Designing a minibinder against an Ani s 5-like protein

The target is an SXP/RAL-2 family protein from Ascaridoidea, with an Ani s 5-like cation-binding domain: MALLQPQWTTLELLTPKFLSDATAEARQQFAQIIFDNSLTIAQIREKLNEWAAQQGPEIQSEFEAAQMEMKSGLEQVSKAIPQSSLSDAAKEAFAKLQEMVADMDQTAGQQREQIMSYIDSLPQEVRSEMNGYIQSVVKDAVVAIKAKIQ

The starting design is a 92-residue minibinder: MEELKELFEAAYKVMFIFLAIIFVMKARLERRIERVRKAKKEGDPKKLKEEKQELQEDLEDFEKFAEKFLKISDELLEKAEKKKKKKKKKKK

Predicted complex (target, then binder):
């Protein structure tokens, strides 16, 4: 089990509808684009739009819907963090990460290194607080959904 | 296994994108719940059965994702604590 093509098996939990409906070849092409550290973020976005257009109207529509959902999710994060009980230092750290992710002109590799270096520079207390916040959001989401199903 | 862990470690270091994914998955589940309620009101037993199955499948996927994330997050915190203990010993 662990020796078979694990990258698609392990990504099934994160797979949006447009990838589930795509062929295995199309999913592999998508992965080659998002994991290419030599492309700028702008180039990745452009190549993903071209990729989606090649898959036909159903998958293209699903991809565009997923982009809108992600945009809405990012807007919710931007509103939630300032209203949280996080320290000012943790709120500033999340804001700095948001700025780094928004830089479309760096390569994916440069962005990753910048983000990793920044996180490593933070006091351990700040990193622990940020991690604890993410864990609490995940746990609260599970509880809230299960309560609505009952 | 190791590839999923590497993916989570990368996403963990870009923490706010990971939060956005959680909000997206939660919103999708809430929409599924609404579809089940709507099918129940319309009195279409075939559609109700189908929507309940889709909700259950998406919920299982979300719970598996949440479980794996929390496990990897705990492992990363344990590694950080061990590095701190080594640094304290070296200062002496």
């Amino acid at each position: 089990m662990a020796l078979l093509q694990p990258q698609w098996t392990t990504l099934e939990l994160l797979t949006p509808k447009f990838l589930s409906d795509a062929t295995a070849e199309a999913r592999q092409q998508f992965a080659q684009i998002i994991f290419d550290n030599s492309l700028t973020i702008a180039q990745i976005r452009e190549k993903l739009n071209e990729w989606a257009a090649q898959q036909g109207p159903e998958i293209q529509s699903e991809f565009e819907a997923a982009q809108m959902e992600m945009k809405s999710g990012l807007e919710q994060v931007s509103k939630a963090i300032p209203q949280s009980s996080l320290s000012d230092a943790a709120k500033e750290a999340f804001a700095k990460l948001q700025e780094m992710v928004a830089d479309m002109d760096q390569t994916a590799g440069q962005q990753r290194e910048q983000i990793m270096s920044y996180i490593d520079s933070l006091p351990q207390e700040v990193r622990s607080e940020m991690n604890g916040y993410i864990q609490s959001v995940v746990k609260d989401a599970v509880v809230a959904i299960k309560a609505k199903i009952q | 296994m190791e590839e999923l862990k590497e993916l989570f470690e990368a996403a963990y270091k870009v923490m706010f994108i990971f939060l956005a994914i959680i909000f997206v998955m939660k919103a999708r589940l809430e929409r599924r719940i609404e579809r089940v309620r709507k099918a129940k009101k319309e009195g279409d037993p075939k559609k109700l059965k189908e929507e309940k199955q889709e909700l259950q499948e998406d919920l299982e996927d979300f719970e598996k994702f949440a479980e794996k994330f929390l496990k990897i997050s705990d492992e990363l915190l344990e590694k950080a604590e061990k590095k701190k203990k080594k640094k304290k010993k070296k200062k002496k």

The site is a helical, largely hydrophobic surface. The binder's first helix lies along target residues including Met70, Leu74, Val77 and Phe94, while its second follows the target from Asn131 to Ile149. Every structure and binding effect here comes from computation, not measurement. Each mutant is made from the best design so far, called the reference, and compared with it.

1. Do Y12I, F23Y and F69E together improve or worsen binding? Neither; the prediction looks neutral, so the starting design remains the reference. Binder position 12 loses its hydrogen bond to target Asn131, while Tyr23 keeps the old contacts with target Gln76 and Val77. Position 69 lets go of target Ile134 and Val138, but the binder's Phe18 takes up both, which may compensate.

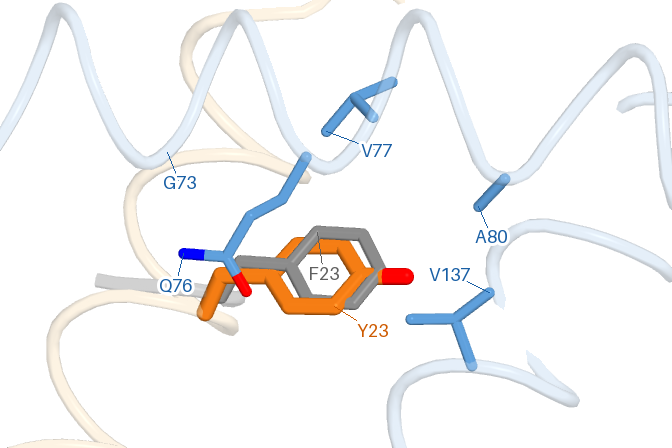
F23Y near target Gln76 and Val77, with the old side chain gray, the new one orange and target residues blue. Only one of the repeated predictions is pictured each time, with dashes for its possible hydrogen bonds; some don't hold up in repeat predictions, and the text doesn't count them.

2. Do M15E and F23I leave binding unchanged? Yes, it is predicted to stay about level, and neither is kept. The binder's Met15 lies against target Phe94, Met130 and Ile134, whereas glutamate reaches only Ile134. Its neighbor Phe16 picks up target Phe94, perhaps offsetting the loss. Isoleucine at 23 preserves the contacts of phenylalanine, so a ring seems unnecessary there.

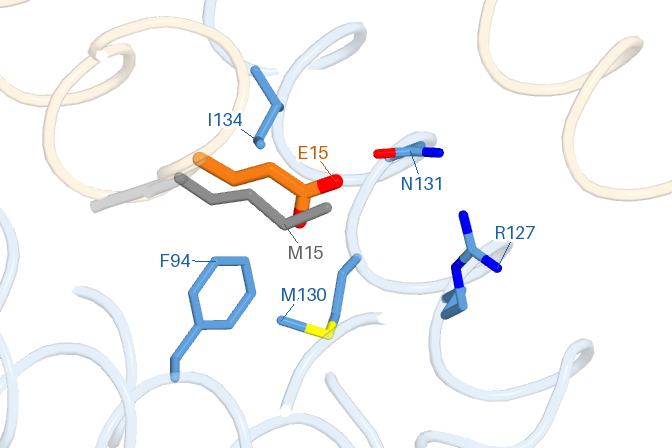
M15E near target Phe94, Met130 and Ile134.

3. Do R28K and L77F disrupt association with the target? No, modelled association is promoted, and this mutant becomes the reference. Leucine at 77 touches only target Asn131. With the binder repositioned, phenylalanine also rests against target Ile119, Arg127, Met130 and Ile134, and forms a backbone hydrogen bond with Arg127. The ring probably fills this partly hydrophobic patch better, outweighing position 28's lost salt bridge to target Glu69, though neither substitution is tested alone.

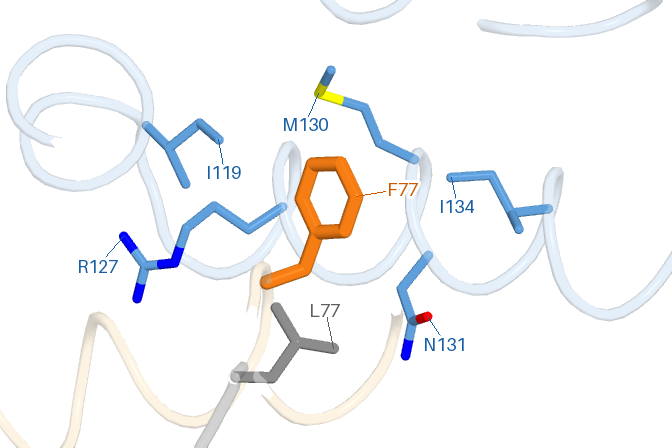
L77F overlaid on the new pose, among target Ile119, Arg127, Met130, Asn131 and Ile134.

4. Is it true that E3H, A20F and E63Q would leave binding unaffected? No, predicted binding drops sharply, and the reference stands. The binder's small Ala20 sits against target Gly73 and Leu74. Phenylalanine instead meets target Pro16, Phe18, Ala66 and Met70, while the binder's Phe16 loses target Val77 and Phe94, which suggests crowding. Gln63 also forfeits the salt bridge to target Lys146, and His3 loses contact with target Gln28.

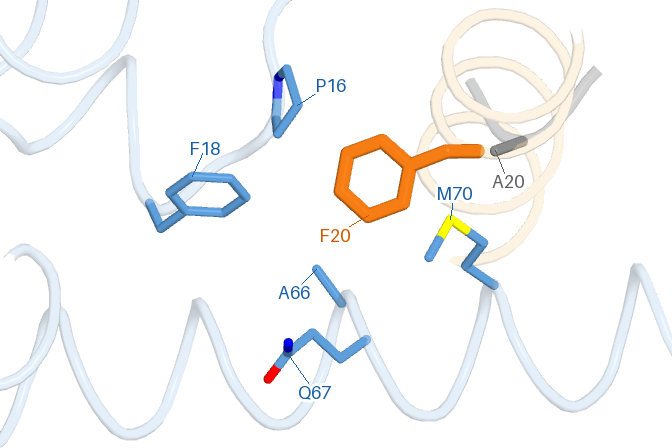
A20F overlaid on the new pose, near target Pro16, Phe18, Ala66 and Met70.

5. What is the net effect of E30H, L70H and F77L? A large predicted loss, so all are discarded. No reliable bound arrangement emerges, leaving only the old contacts as clues. The substitutions remove Glu30's charge opposite target Lys148, put a polar ring where Leu70 meets target Gln135, Val138 and Lys139, and take away the Phe77 ring. Any of these could contribute.

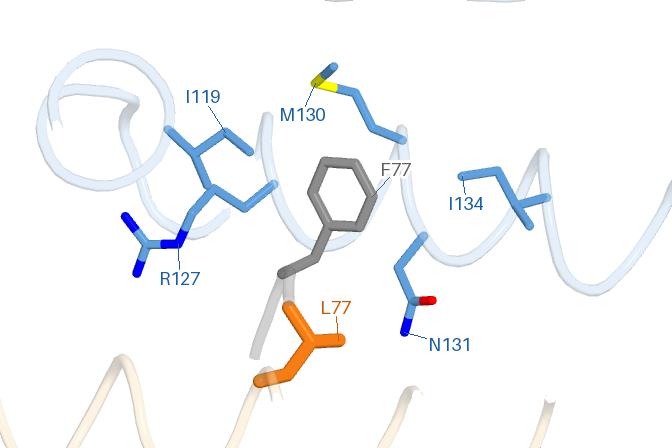
F77L laid onto the earlier pose, near target Ile119, Arg127, Met130, Asn131 and Ile134.

6. With A10E and D58E, would the binder lose grip on the target? No, its computed grip tightens, making this the new reference. The contacts explain little. Position 10 trades target Phe35 for a glancing approach to Asn37 and Arg112, and position 58 has no lasting contact before or after. Attraction to that arginine may help, as may a salt bridge regained between binder Arg31 and target Glu69.

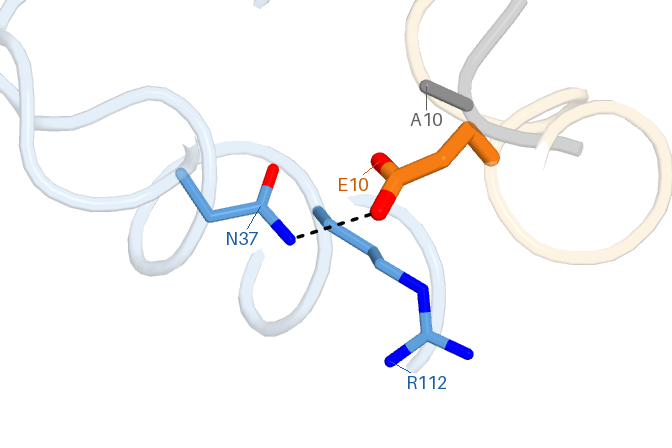
A10E overlaid on the new pose, near target Asn37 and Arg112.

7. Do E3I, F23L and E78M improve or worsen binding? Neither, by prediction, so none is carried forward. The binder's Ile3 finds target Arg27 and Ala31, while Leu23 keeps target Gln76 but loses Val77. At 78, hydrogen bonds to target Gln124 and Ser128 give way to simple contact with Ser128. Gains and losses may cancel.

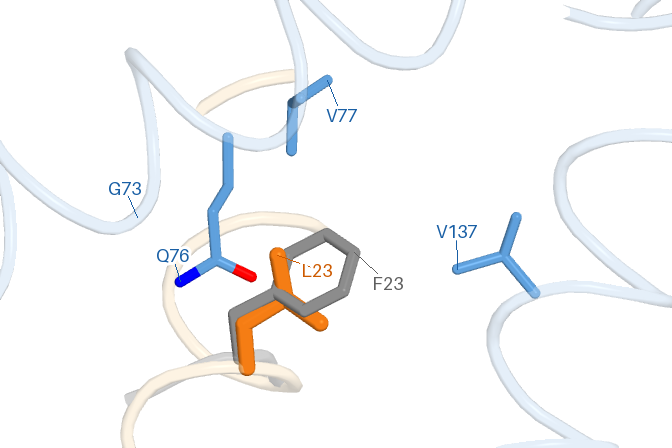
F23L near target Gln76 and Val77.

8. Do F77M and A80D leave binding unchanged? No, predicted binding goes down, and the reference holds. The binder shifts, and Met77 retains only target Asn131, much like the original leucine. Asp80, in a binder loop, gains a salt bridge to target Arg127, but this apparently cannot replace the broad coverage of the aromatic ring.

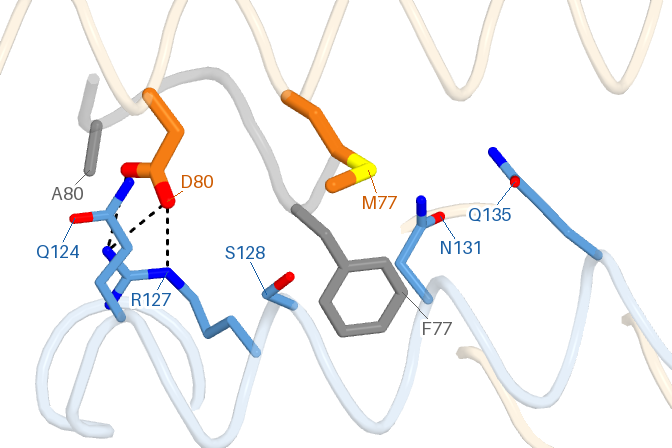
F77M and A80D overlaid on the new pose, near target Arg127 and Asn131.

9. Do E3I and K91L disrupt association? No, association is predicted to be essentially unaffected, and both are set aside. These positions lie at opposite ends of the binder, and neither holds a steady contact before or after. Hydrophobic side chains presumably add little without a surface to rest on.

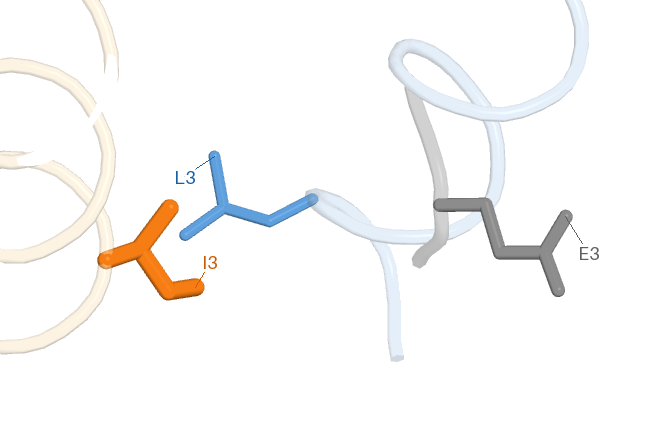
E3I overlaid on the new pose, with target Leu3.

10. Would Y12E, L70K and S73D leave binding unaffected? No, predicted binding falls steeply, with no dependable pose, and the reference stays. In the reference, binder Tyr12 touches target Met116, Leu70 lies against target Val138 and Lys139, and Ser73 hydrogen-bonds to target Asn131. All three become charged. Burying charge is costly, and lysine at 70 could also repel target Lys139, but the cause is not isolated.

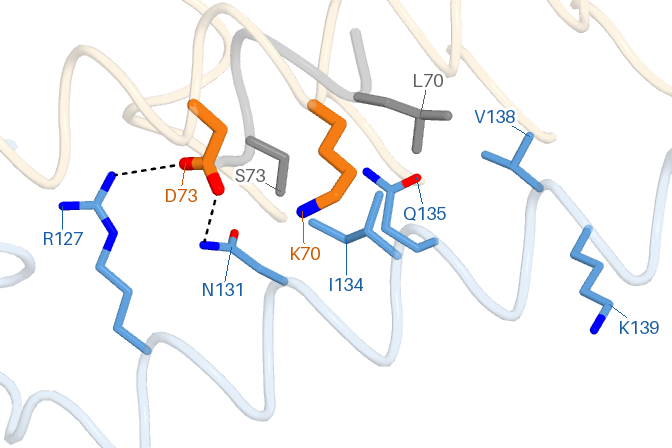
L70K and S73D near target Asn131, Gln135, Val138 and Lys139.

11. What is the net effect of E2Q, E30Q and E78K? A net loss in computed binding, so they are dropped. The binder's Gln2 gains a hydrogen bond to target Gln7, but Gln30 only grazes target Ile145 and Lys148, without the salt bridge. Lys78 loses the hydrogen bonds to target Gln124 and Ser128 and offers no contact in return. Its positive charge may sit poorly near target Arg127.

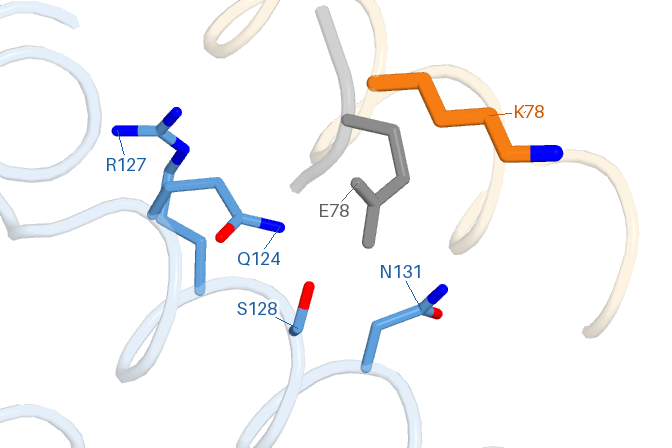
E78K near target Gln124, Arg127 and Ser128.

12. With D61S, D74T and L76A, would the binder lose grip? Yes, its modelled grip loosens greatly, and the reference is retained. Binder position 61 skims target Leu13 either way. Thr74 keeps aspartate's hydrogen bond to target Gln135 but loses the one to Asn131, and Ala76 no longer reaches target Ile119. The binder shifts, suggesting that these contacts help seat the second helix.

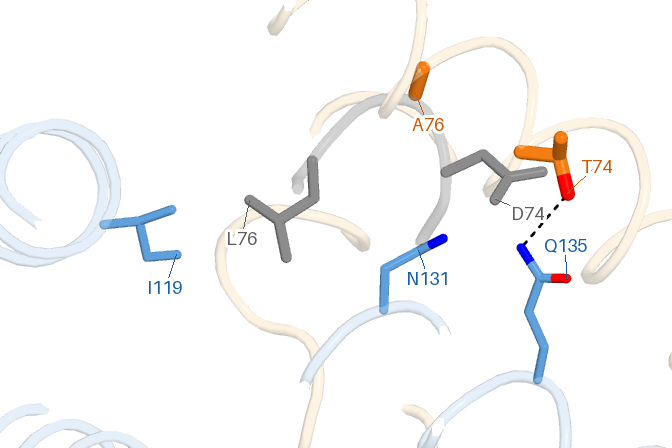
D74T and L76A near target Ile119, Asn131 and Gln135.

13. Do V14N, E78M and A80P improve or worsen binding? They improve it in the prediction, and this mutant becomes the reference. Binder position 14 has no steady contact either way. Met78 exchanges hydrogen bonds for packing against target Ser128 and Asn131, while Pro80 turns a light touch on target Arg127 into firmer contact and may stiffen the loop. Binder Phe16 also gains target Val101. Since E78M appears in a neutral mutant too, its benefit may depend on its partners.

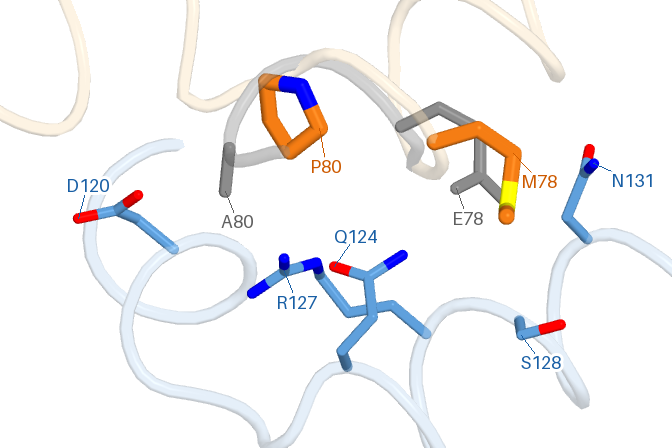
E78M and A80P overlaid near target Arg127, Ser128 and Asn131.

14. Do K64N, F69W and S73N leave binding unchanged? No, predicted binding goes far down, and none is adopted. As the binder moves, Asn64 leaves target Leu13, Trp69 leaves target Ile134 and Val138, and Asn73 lacks serine's hydrogen bond to target Asn131. Glutamate at 69 loses the same contacts in a neutral mutant, so added bulk at 69 or 73 is a more plausible cause.

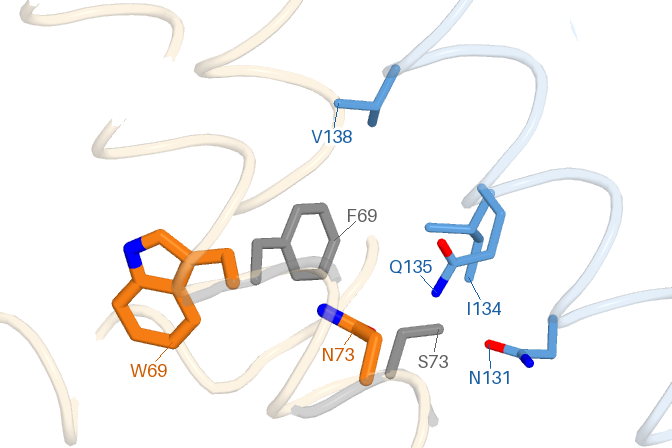
S73N and F69W near target Asn131, Ile134 and Val138.

15. Do L4M and K5E disrupt association? No, computed association is about the same, so the reference continues. Neither binder position engages the target steadily, before or after. The pose shifts, with binder Phe8 gaining target Thr10 and binder Met15 losing target Leu97, apparently an even exchange.

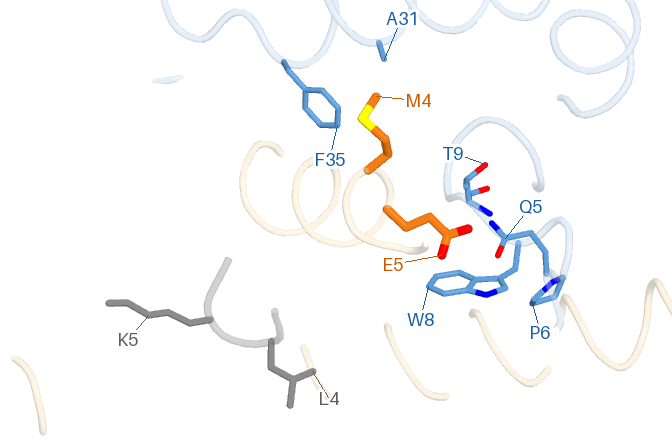
L4M and K5E overlaid on the new pose, near target Trp8, Thr9 and Phe35.

16. Would E30M, F69I and E81Q leave binding unaffected? Yes, the model shows essentially no change, and they are not kept. The binder shifts, and Met30 replaces the salt bridge with packing against target Ile145 and Lys148, so charge seems optional when another contact takes its place. Ile69 just brushes target Ile134 and Val138, and position 81 stays out of contact.

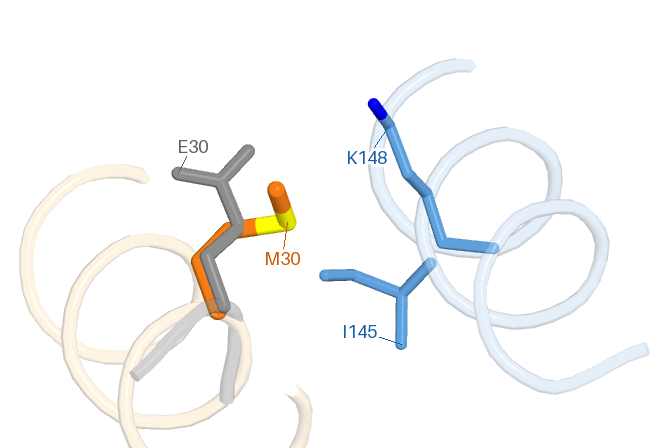
E30M near target Ile145 and Lys148.

The best design is mutant 13, which carries A10E, V14N, R28K, D58E, L77F, E78M and A80P. It has a confidently modelled interface and is predicted to bind far better than the start: MEELKELFEEAYKNMFIFLAIIFVMKAKLERRIERVRKAKKEGDPKKLKEEKQELQEELEDFEKFAEKFLKISDELFMKPEKKKKKKKKKKK

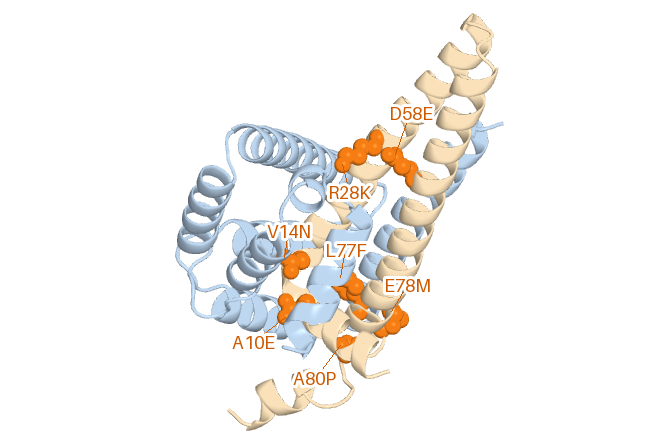
The final complex, with the target pale blue, the binder pale orange and side chains that differ from the start as orange spheres.

What does this target want? Because substitutions come in groups, each preference is an inference. On the binder's first helix, the predictions favor a hydrophobic face, with Phe16 against target Phe94, Leu97 and Val101, and a small residue at 20. On the second helix they favor Leu70 against target Val138, Leu76 against target Ile119, and an aromatic ring at 77 spanning target Ile119, Met130 and Ile134. Binder Ser73 and Asp74 supply compact hydrogen-bonding partners for target Asn131, and Met78 and Pro80 extend the contact to target Ser128 and Arg127.

At the rim, the favored design pairs binder Lys28 and Arg31 with target Glu69, binder Glu63 with target Lys146, and binder Glu30 with target Lys148, although methionine also serves at 30. Binder position 23 and the chain ends look tolerant. The predictions argue against bulk at binder position 20, polar or charged residues at 70, tryptophan at 69, larger side chains at 73, lysine at 78, and trimming 76 or 77.